Student: The target is the alpha subunit of sulfopyruvate decarboxylase from Euryarchaeota, and the site is a patch of helices and neighbouring loops. The binder is a nanobody.

Target sequence: MKVDSSEAVYAGMKDAGIDFAVSVPCVNLRTVLEMVDADPAIMHVPVTREEEGFGVAAGAHMAGKTTAILMQNSGLGNSVNVLASLYSLYHIPITMIVSHRGTEGEFMEAQVPMGRATGDILRILEIPFRTPRSPAEARESIGELTDISLRTSKAVAVLLDVSYW

Starting binder: EVQLLESGGGEVQPGGSLRLSCAASGFMSSASLMSWYRQAPGKQREWVSIIARDGYADYAESVKGRFTISRDNAKNTLYLQMSSLRAEDTAVYYCARLHRYFDGDRQIRKMYWGQGTLVTVKP

Modelled complex:
């Protein structure tokens, strides 16, 4: 049985016990965000900037929430400082669900430089990440990454590249 | 149901080494997140190390560089190689597995623990 790519991401969030989600909308995340909006067990806060979202999610974590941020990889560039100076410094967990543009098959040339840089930025910040190739792998990865995040108090990321969708 | 059994504890001089083992009966190759915890006398149990199915490993700051976690999926065995041991490493060491399940709509995380193995580092 084939599982829809967006359904798998949402199911992974549910399996992981994520109950607070911030987002900056993008095309590939639209259907996931519709599912999140429809779920009364997840408080969803859309924001205009990714750095703002990381700040909001840090507050939610301190209030006892299991948090995620849904964003495009370009927002990682806007968030390096908050990931270093707030999350890493104060040991705040978060699951980053990232639409990874600029990978093989990308038609928008403007996305390619950040597409190449995304993994290196995460490695420099010591953020564990996975790049699942199928809906089943994405669902499993989100659950496992969230468990890693909560136990190590590190931010984690799942990278959903152009071919995933 | 997974049962966890630790071994390899004992007495050691400061600076010495020990290797702990955890036999995980019923261990599933498909992705148990395995960990080590320890509990010193009179203190709360604290996290020591974690290893994921794909080999990602992480450590508490107090043991980083001195301890190495590993797993042998063929033998259903988790290991903790401890070196440069110090008196503050004296504790009962526990192997642990996280289990996630749903109770209705509510997701529950439950830890399954082994019985523990005592490590004593002499003063």
């Amino acid at each position: 049985m084939k599982v829809d790519s967006s359904e798998a991401v949402y199911a992974g969030m549910k399996d992981a016990g994520i109950d607070f989600a911030v987002s900056v909308p993008c095309v590939n995340l639209r259907t996931v965000l519709e599912m999140v909006d429809a779920d009364p067990a997840i408080m969803h806060v859309p924001v205009t900037r990714e750095e703002e979202g990381f700040g909001v999610a840090a507050g939610a974590h301190m209030a006892g929430k299991t948090t995620a941020i849904l964003m495009q990889n370009s927002g990682l560039g806007n968030s390096v400082n908050v990931l270093a100076s707030l999350y890493s410094l104060y040991h705040i967990p978060i699951t980053m669900i990232v639409s990874h543009r600029g990978t093989e098959g990308e038609f928008m040339e403007a996305q390619v430089p950040m597409g190449r840089a995304t993994g290196d930025i995460l490695r420099i910040l010591e953020i564990p990440f996975r790049t699942p190739r199928s809906p089943a792998e994405a669902r499993e990865s989100i659950g496992e990454l969230t468990d890693i995040s909560l136990r190590t108090s590190k931010a984690v990321a799942v990278l959903l590249d152009v071919s995933y969708w | 149901e997974v049962q966890l059994l630790e071994s390899g504890g004992g007495e050691v001089q400061p600076g010495g080494s020990l290797r702990l083992s955890c036999a995980a009966s019923g261990f599933m190759s498909s992705a148990s997140l395995m960990s080590w915890y320890r509990q010193a006398p009179g203190k709360q149990r604290e996290w020591v190390s974690i290893i994921a199915r794909d080999g990602y490993a992480d450590y508490a700051e107090s043991v980083k560089g001195r301890f190495t976690i590993s797993r042998d999926n063929a033998k259903n065995t988790l290991y903790l190689q401890m070196s440069s041991l110090r008196a503050e490493d004296t504790a009962v060491y526990y192997c642990a597995r996280l289990h996630r399940y749903f109770d209705g709509d509510r997701q529950i995380r439950k830890m399954y623990w082994g019985q523990g193995t005592l490590v004593t580092v002499k003063p």

Tutor: All structures and binding effects here are computed, not measured. Numbering is sequential along each chain, with no antibody scheme. Each mutant is compared with the parent, the best design so far.

Student: Would Y56E with R100Y be expected to raise or lower binding?

Tutor: Lower it sharply, most likely. The binder's Tyr56, in CDR2, rests against target Pro128 and Ile148. Its Arg100, in CDR3, forms a salt bridge with target Asp147 and a hydrogen bond to the Asp15 backbone. The mutant has no reliable pose, and either swap could be responsible.

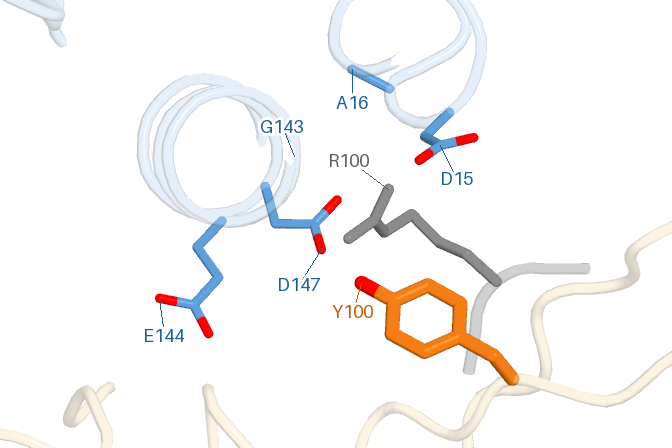
R100Y overlaid on the parent's pose near target Asp15 and Asp147, with the old side chain gray, the new orange and target residues blue. Here and below, any dashes link polar atoms that lie close in one sampled model; the discussion ignores those that don't recur across predictions.

Student: Might the F102Y, R109Y mutant be expected to bind more poorly?

Tutor: Yes, far poorer binding is expected. In CDR3, Phe102 only grazes the target, but Arg109 pairs with target Asp147, bonds to the Ala16 backbone and lies against Leu150. Losing that arginine seems the likelier cause, though the mutant's placement is uncertain.

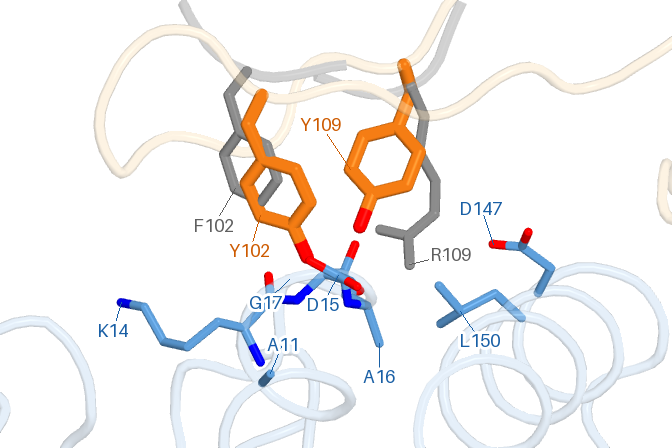
F102Y and R109Y on the parent's pose, near target Asp15, Ala16 and Asp147.

Student: I'm thinking about A31K with Y56S. Worth it?

Tutor: Probably not; binding is predicted to fall steeply, with no dependable pose. The binder's Ala31, in CDR1, has no stable contact. Serine probably cannot cover target Pro128 and Ile148 as tyrosine does, but the added lysine may also matter.

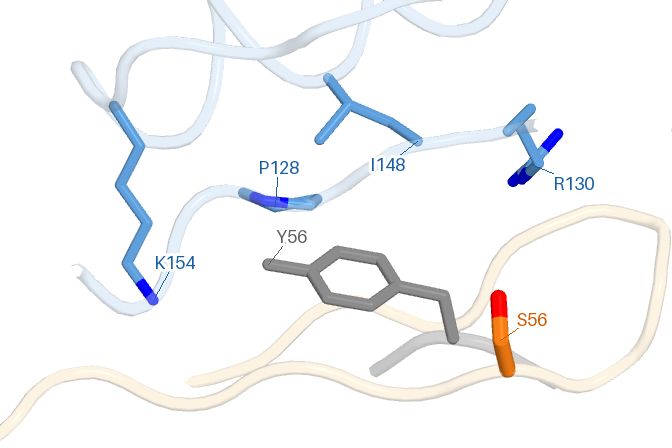
Y56S beside target Pro128 and Ile148.

Student: Is F102R an improvement over the parent?

Tutor: Yes, a large predicted improvement, and it becomes the parent. Arginine, like phenylalanine, only brushes target Lys14 and Asp15. Elsewhere, binder Gln107 gains contacts with both, while binder Leu98 loses target Arg151. Positive charge may suit the acidic Asp15, but the contacts don't explain so large a gain.

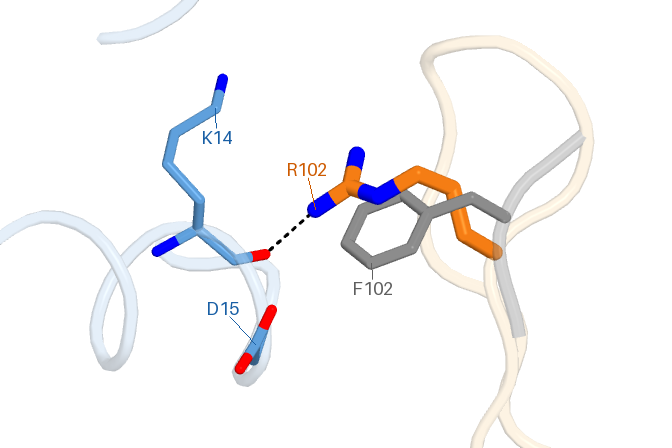
F102R beside target Lys14 and Asp15.

Student: Would R109T be expected to raise or lower binding?

Tutor: Lower it greatly, most likely. Threonine keeps none of arginine's contacts with target Ala16, Asp147 and Leu150, and binder Gln107 loses its bond to the target's Lys14 backbone. This lone swap suggests the position needs both reach and positive charge.

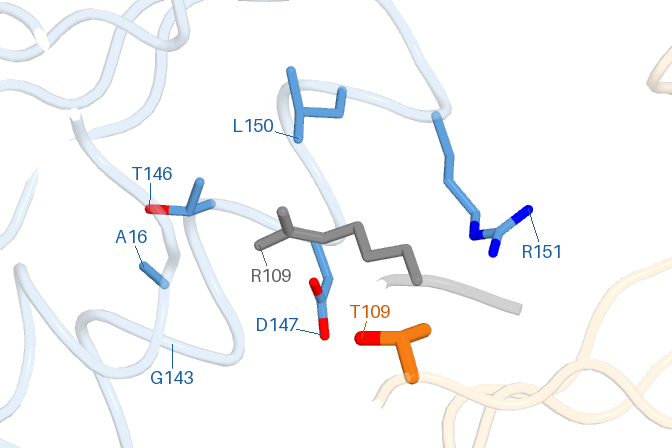
R109T near target Ala16, Asp147 and Leu150.

Student: Might I50M with R53T be expected to bind more poorly?

Tutor: No; it is predicted to bind better, and both CDR2 swaps carry forward. Met50 keeps target Thr152 and trades Ile148 for Arg151. Thr53 gives up arginine's salt bridges to target Glu140 and Glu144, but nestles against Glu144 with side-chain and backbone hydrogen bonds. Close fit may outweigh those charge pairs, though neither swap can be credited alone.

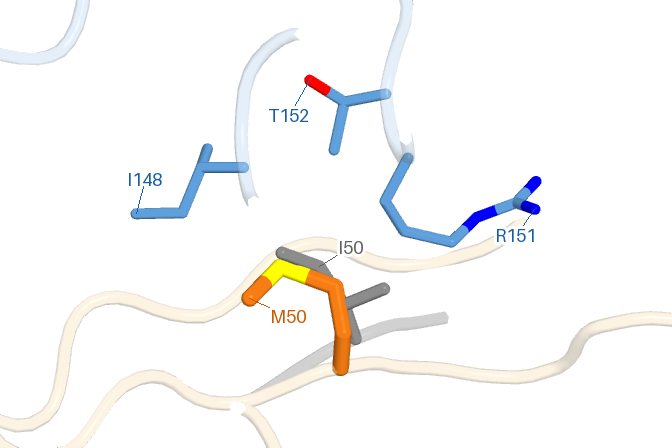
I50M among target Ile148, Arg151 and Thr152.

Student: How about D58N with R109V? Worth it?

Tutor: Probably not; a large drop is predicted, and no trustworthy pose emerges. Both swaps remove a charge used in a salt bridge: binder Asp58 pairs with target Lys154, and binder Arg109 with target Asp147. Valine, like threonine, is presumably too short.

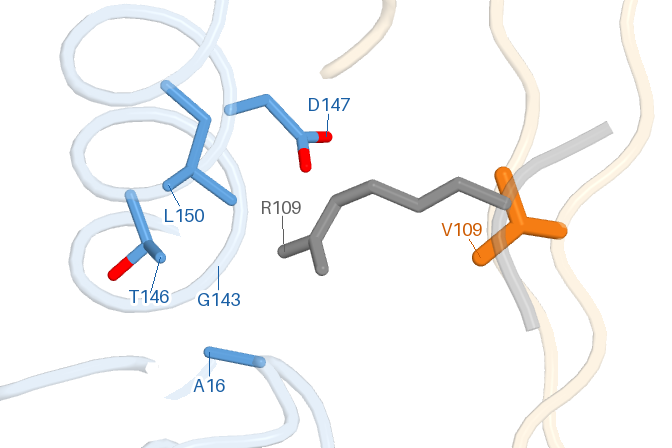
R109V near target Ala16, Asp147 and Leu150.

Student: Is S29F with Q107V an improvement?

Tutor: Yes, a predicted improvement, making this the parent. Binder position 29, in CDR1, has no lasting contact before or after. Val107 gives up glutamine's bonds to the backbone of target Lys14 and Asp15 but stays against Ala16 and Gly17. A compact nonpolar group may suit those small residues, though the contacts don't settle which swap helps.

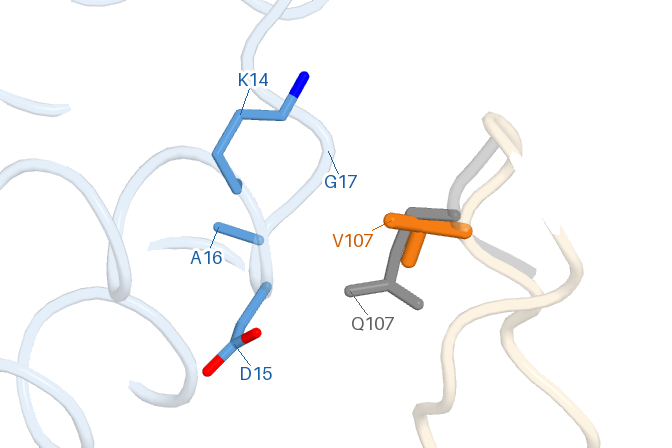
Q107V beside target Ala16 and Gly17.

Student: Would R100N with V107H be expected to raise or lower binding?

Tutor: Lower it considerably, most likely. Asn100 hydrogen-bonds to target Asp147, but loses the salt bridge and the bonds to the Asp15 and Gly143 backbones. His107 adds its own bond to target Asp15, which apparently cannot compensate.

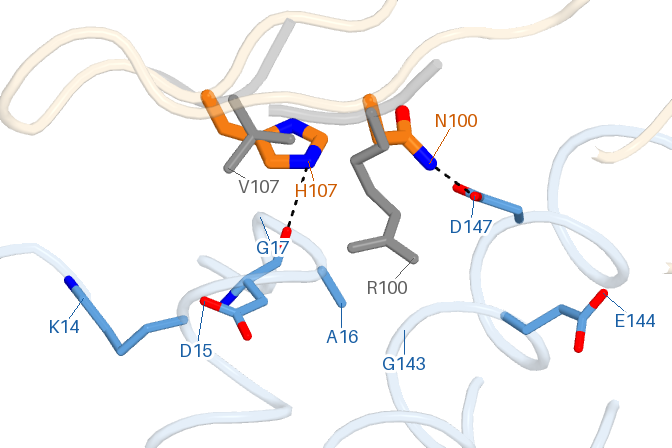
R100N and V107H near target Asp15, Gly143 and Asp147.

Student: Might R100Y with R102S be predicted to bind more poorly?

Tutor: Yes, much poorer binding is expected. In the parent, Arg100 pairs with target Asp147, and Arg102 now leans on target Lys14 despite their like charges. The mutant cannot be placed reliably, but removing two positive charges near the target's aspartates is plausibly costly.

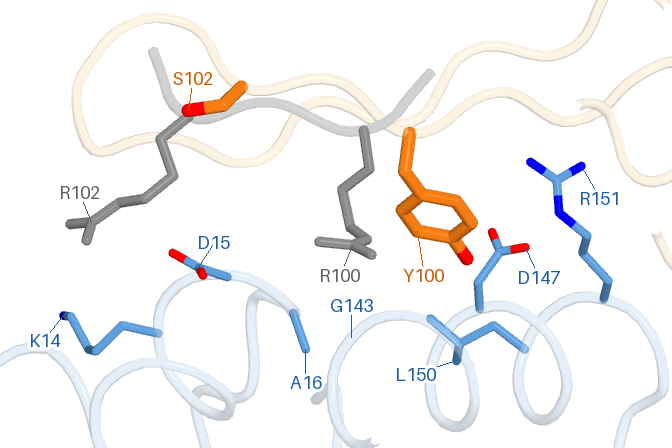
R100Y and R102S near target Lys14, Asp15 and Asp147.

Student: I'm considering L33K. Worth it?

Tutor: Probably not; predicted binding collapses, leaving no clear pose. Leu33, in CDR1, sits against target Asp147. Lysine might seem a natural partner for that acid, but binder Arg100 and Arg109 already engage it. Another positive charge may crowd them while sacrificing leucine's fit.

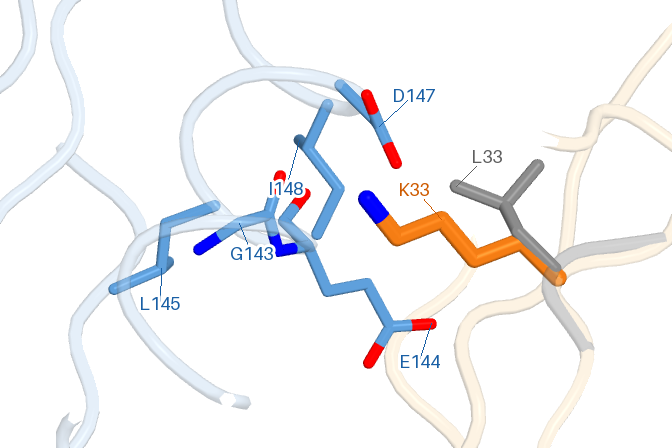
L33K on the parent's pose, near target Glu144, Asp147 and Ile148.

Student: Is D54L with R100Q an improvement?

Tutor: No, it's predicted to be a big step backward. Leucine cannot replace binder Asp54's salt bridge to target Arg130, nor glutamine the one from binder Arg100 to target Asp147. Both losses may contribute, though the new contacts are unresolved.

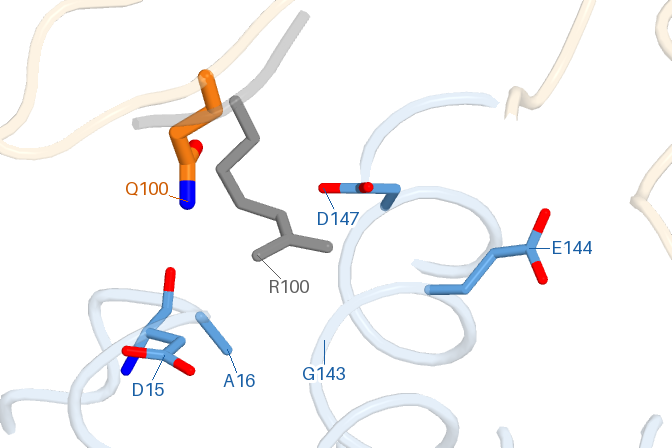
R100Q on the parent's pose, near target Asp15, Gly143 and Asp147.

Student: Would L33Y with D54Q be expected to raise or lower binding?

Tutor: Lower it sharply, most likely. Tyr33 hardly meets target Asp147, and Gln54 loses the bridge to target Arg130, merely skimming Glu140. New hydrogen bonds appear elsewhere, but CDR2 loses packing against target Ile148 and Thr152. The bulky ring, the missing charge or both may shift the binder.

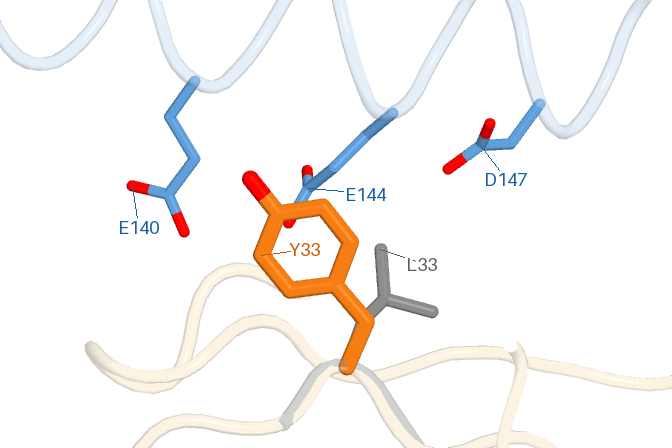
L33Y near target Glu140, Glu144 and Asp147, with the parent laid onto the mutant's pose.

Student: Might R100Y with V107Y be predicted to bind more poorly?

Tutor: Yes, far poorer binding is expected, without a credible pose. Tyrosine again removes the charge facing target Asp147, and a second ring may fit badly where valine meets target Ala16 and Gly17. Every mutant replacing binder Arg100 fares badly, though each carries another swap.

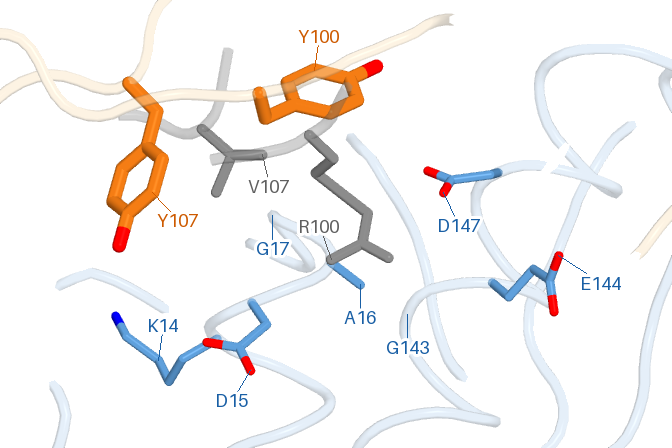
R100Y and V107Y on the parent's pose, near target Ala16, Gly17 and Asp147.

Student: What about L33K with Y56P? Worth it?

Tutor: Probably not; binding is predicted to plunge, and the pose is uncertain. Lysine beside target Asp147 is already damaging alone. Proline also removes the aromatic ring covering target Pro128 and Ile148 and might distort CDR2, but its share is unknown.

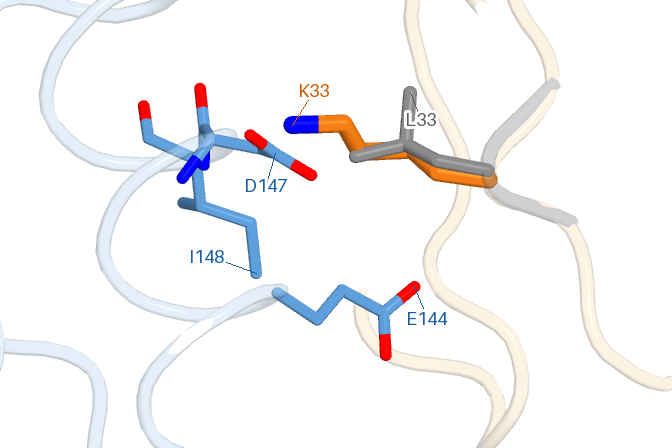
L33K on the parent's pose, beside target Asp147 and Ile148.

Student: Is Y56V an improvement?

Tutor: No, it's a predicted step backward. Valine loses tyrosine's contacts with target Pro128 and Ile148, and binder Ala52 also comes off Ile148. Being nonpolar is apparently not enough; this patch seems to need the ring's reach and breadth.

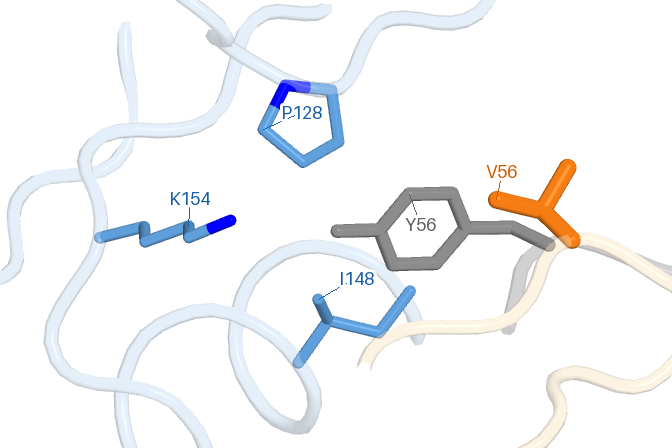
Y56V near target Pro128, Ile148 and Lys154.

Student: Which design comes out best overall?

Tutor: The one carrying S29F, I50M, R53T, F102R and Q107V. It is predicted to bind far better than the start, with a confidently modelled interface.

Its sequence: EVQLLESGGGEVQPGGSLRLSCAASGFMFSASLMSWYRQAPGKQREWVSMIATDGYADYAESVKGRFTISRDNAKNTLYLQMSSLRAEDTAVYYCARLHRYRDGDRVIRKMYWGQGTLVTVKP

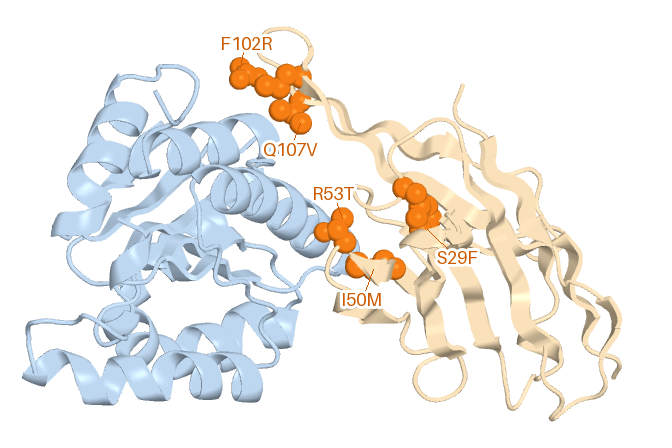
The final complex, with the target pale blue, the binder pale orange and side chains differing from the start as orange spheres.

Student: So what does this target want from a binder?

Tutor: The predictions favor two long, positive side chains, binder Arg100 and Arg109, that converge on target Asp147 and bond to the target's backbone, with Leu33 alongside. They also favor arginine over phenylalanine at binder position 102, for unclear reasons.

In CDR2, they favor aromatic Tyr56 over target Pro128 and Ile148. The flanking acids, Asp54 and Asp58, pair with target Arg130 and Lys154 and look worth keeping. Their support, like that for binder Phe29, Met50, Thr53 and Val107, comes only from paired swaps.

The predictions argue against replacing either central arginine with a neutral residue, putting lysine at binder position 33, or trading Tyr56 for something smaller.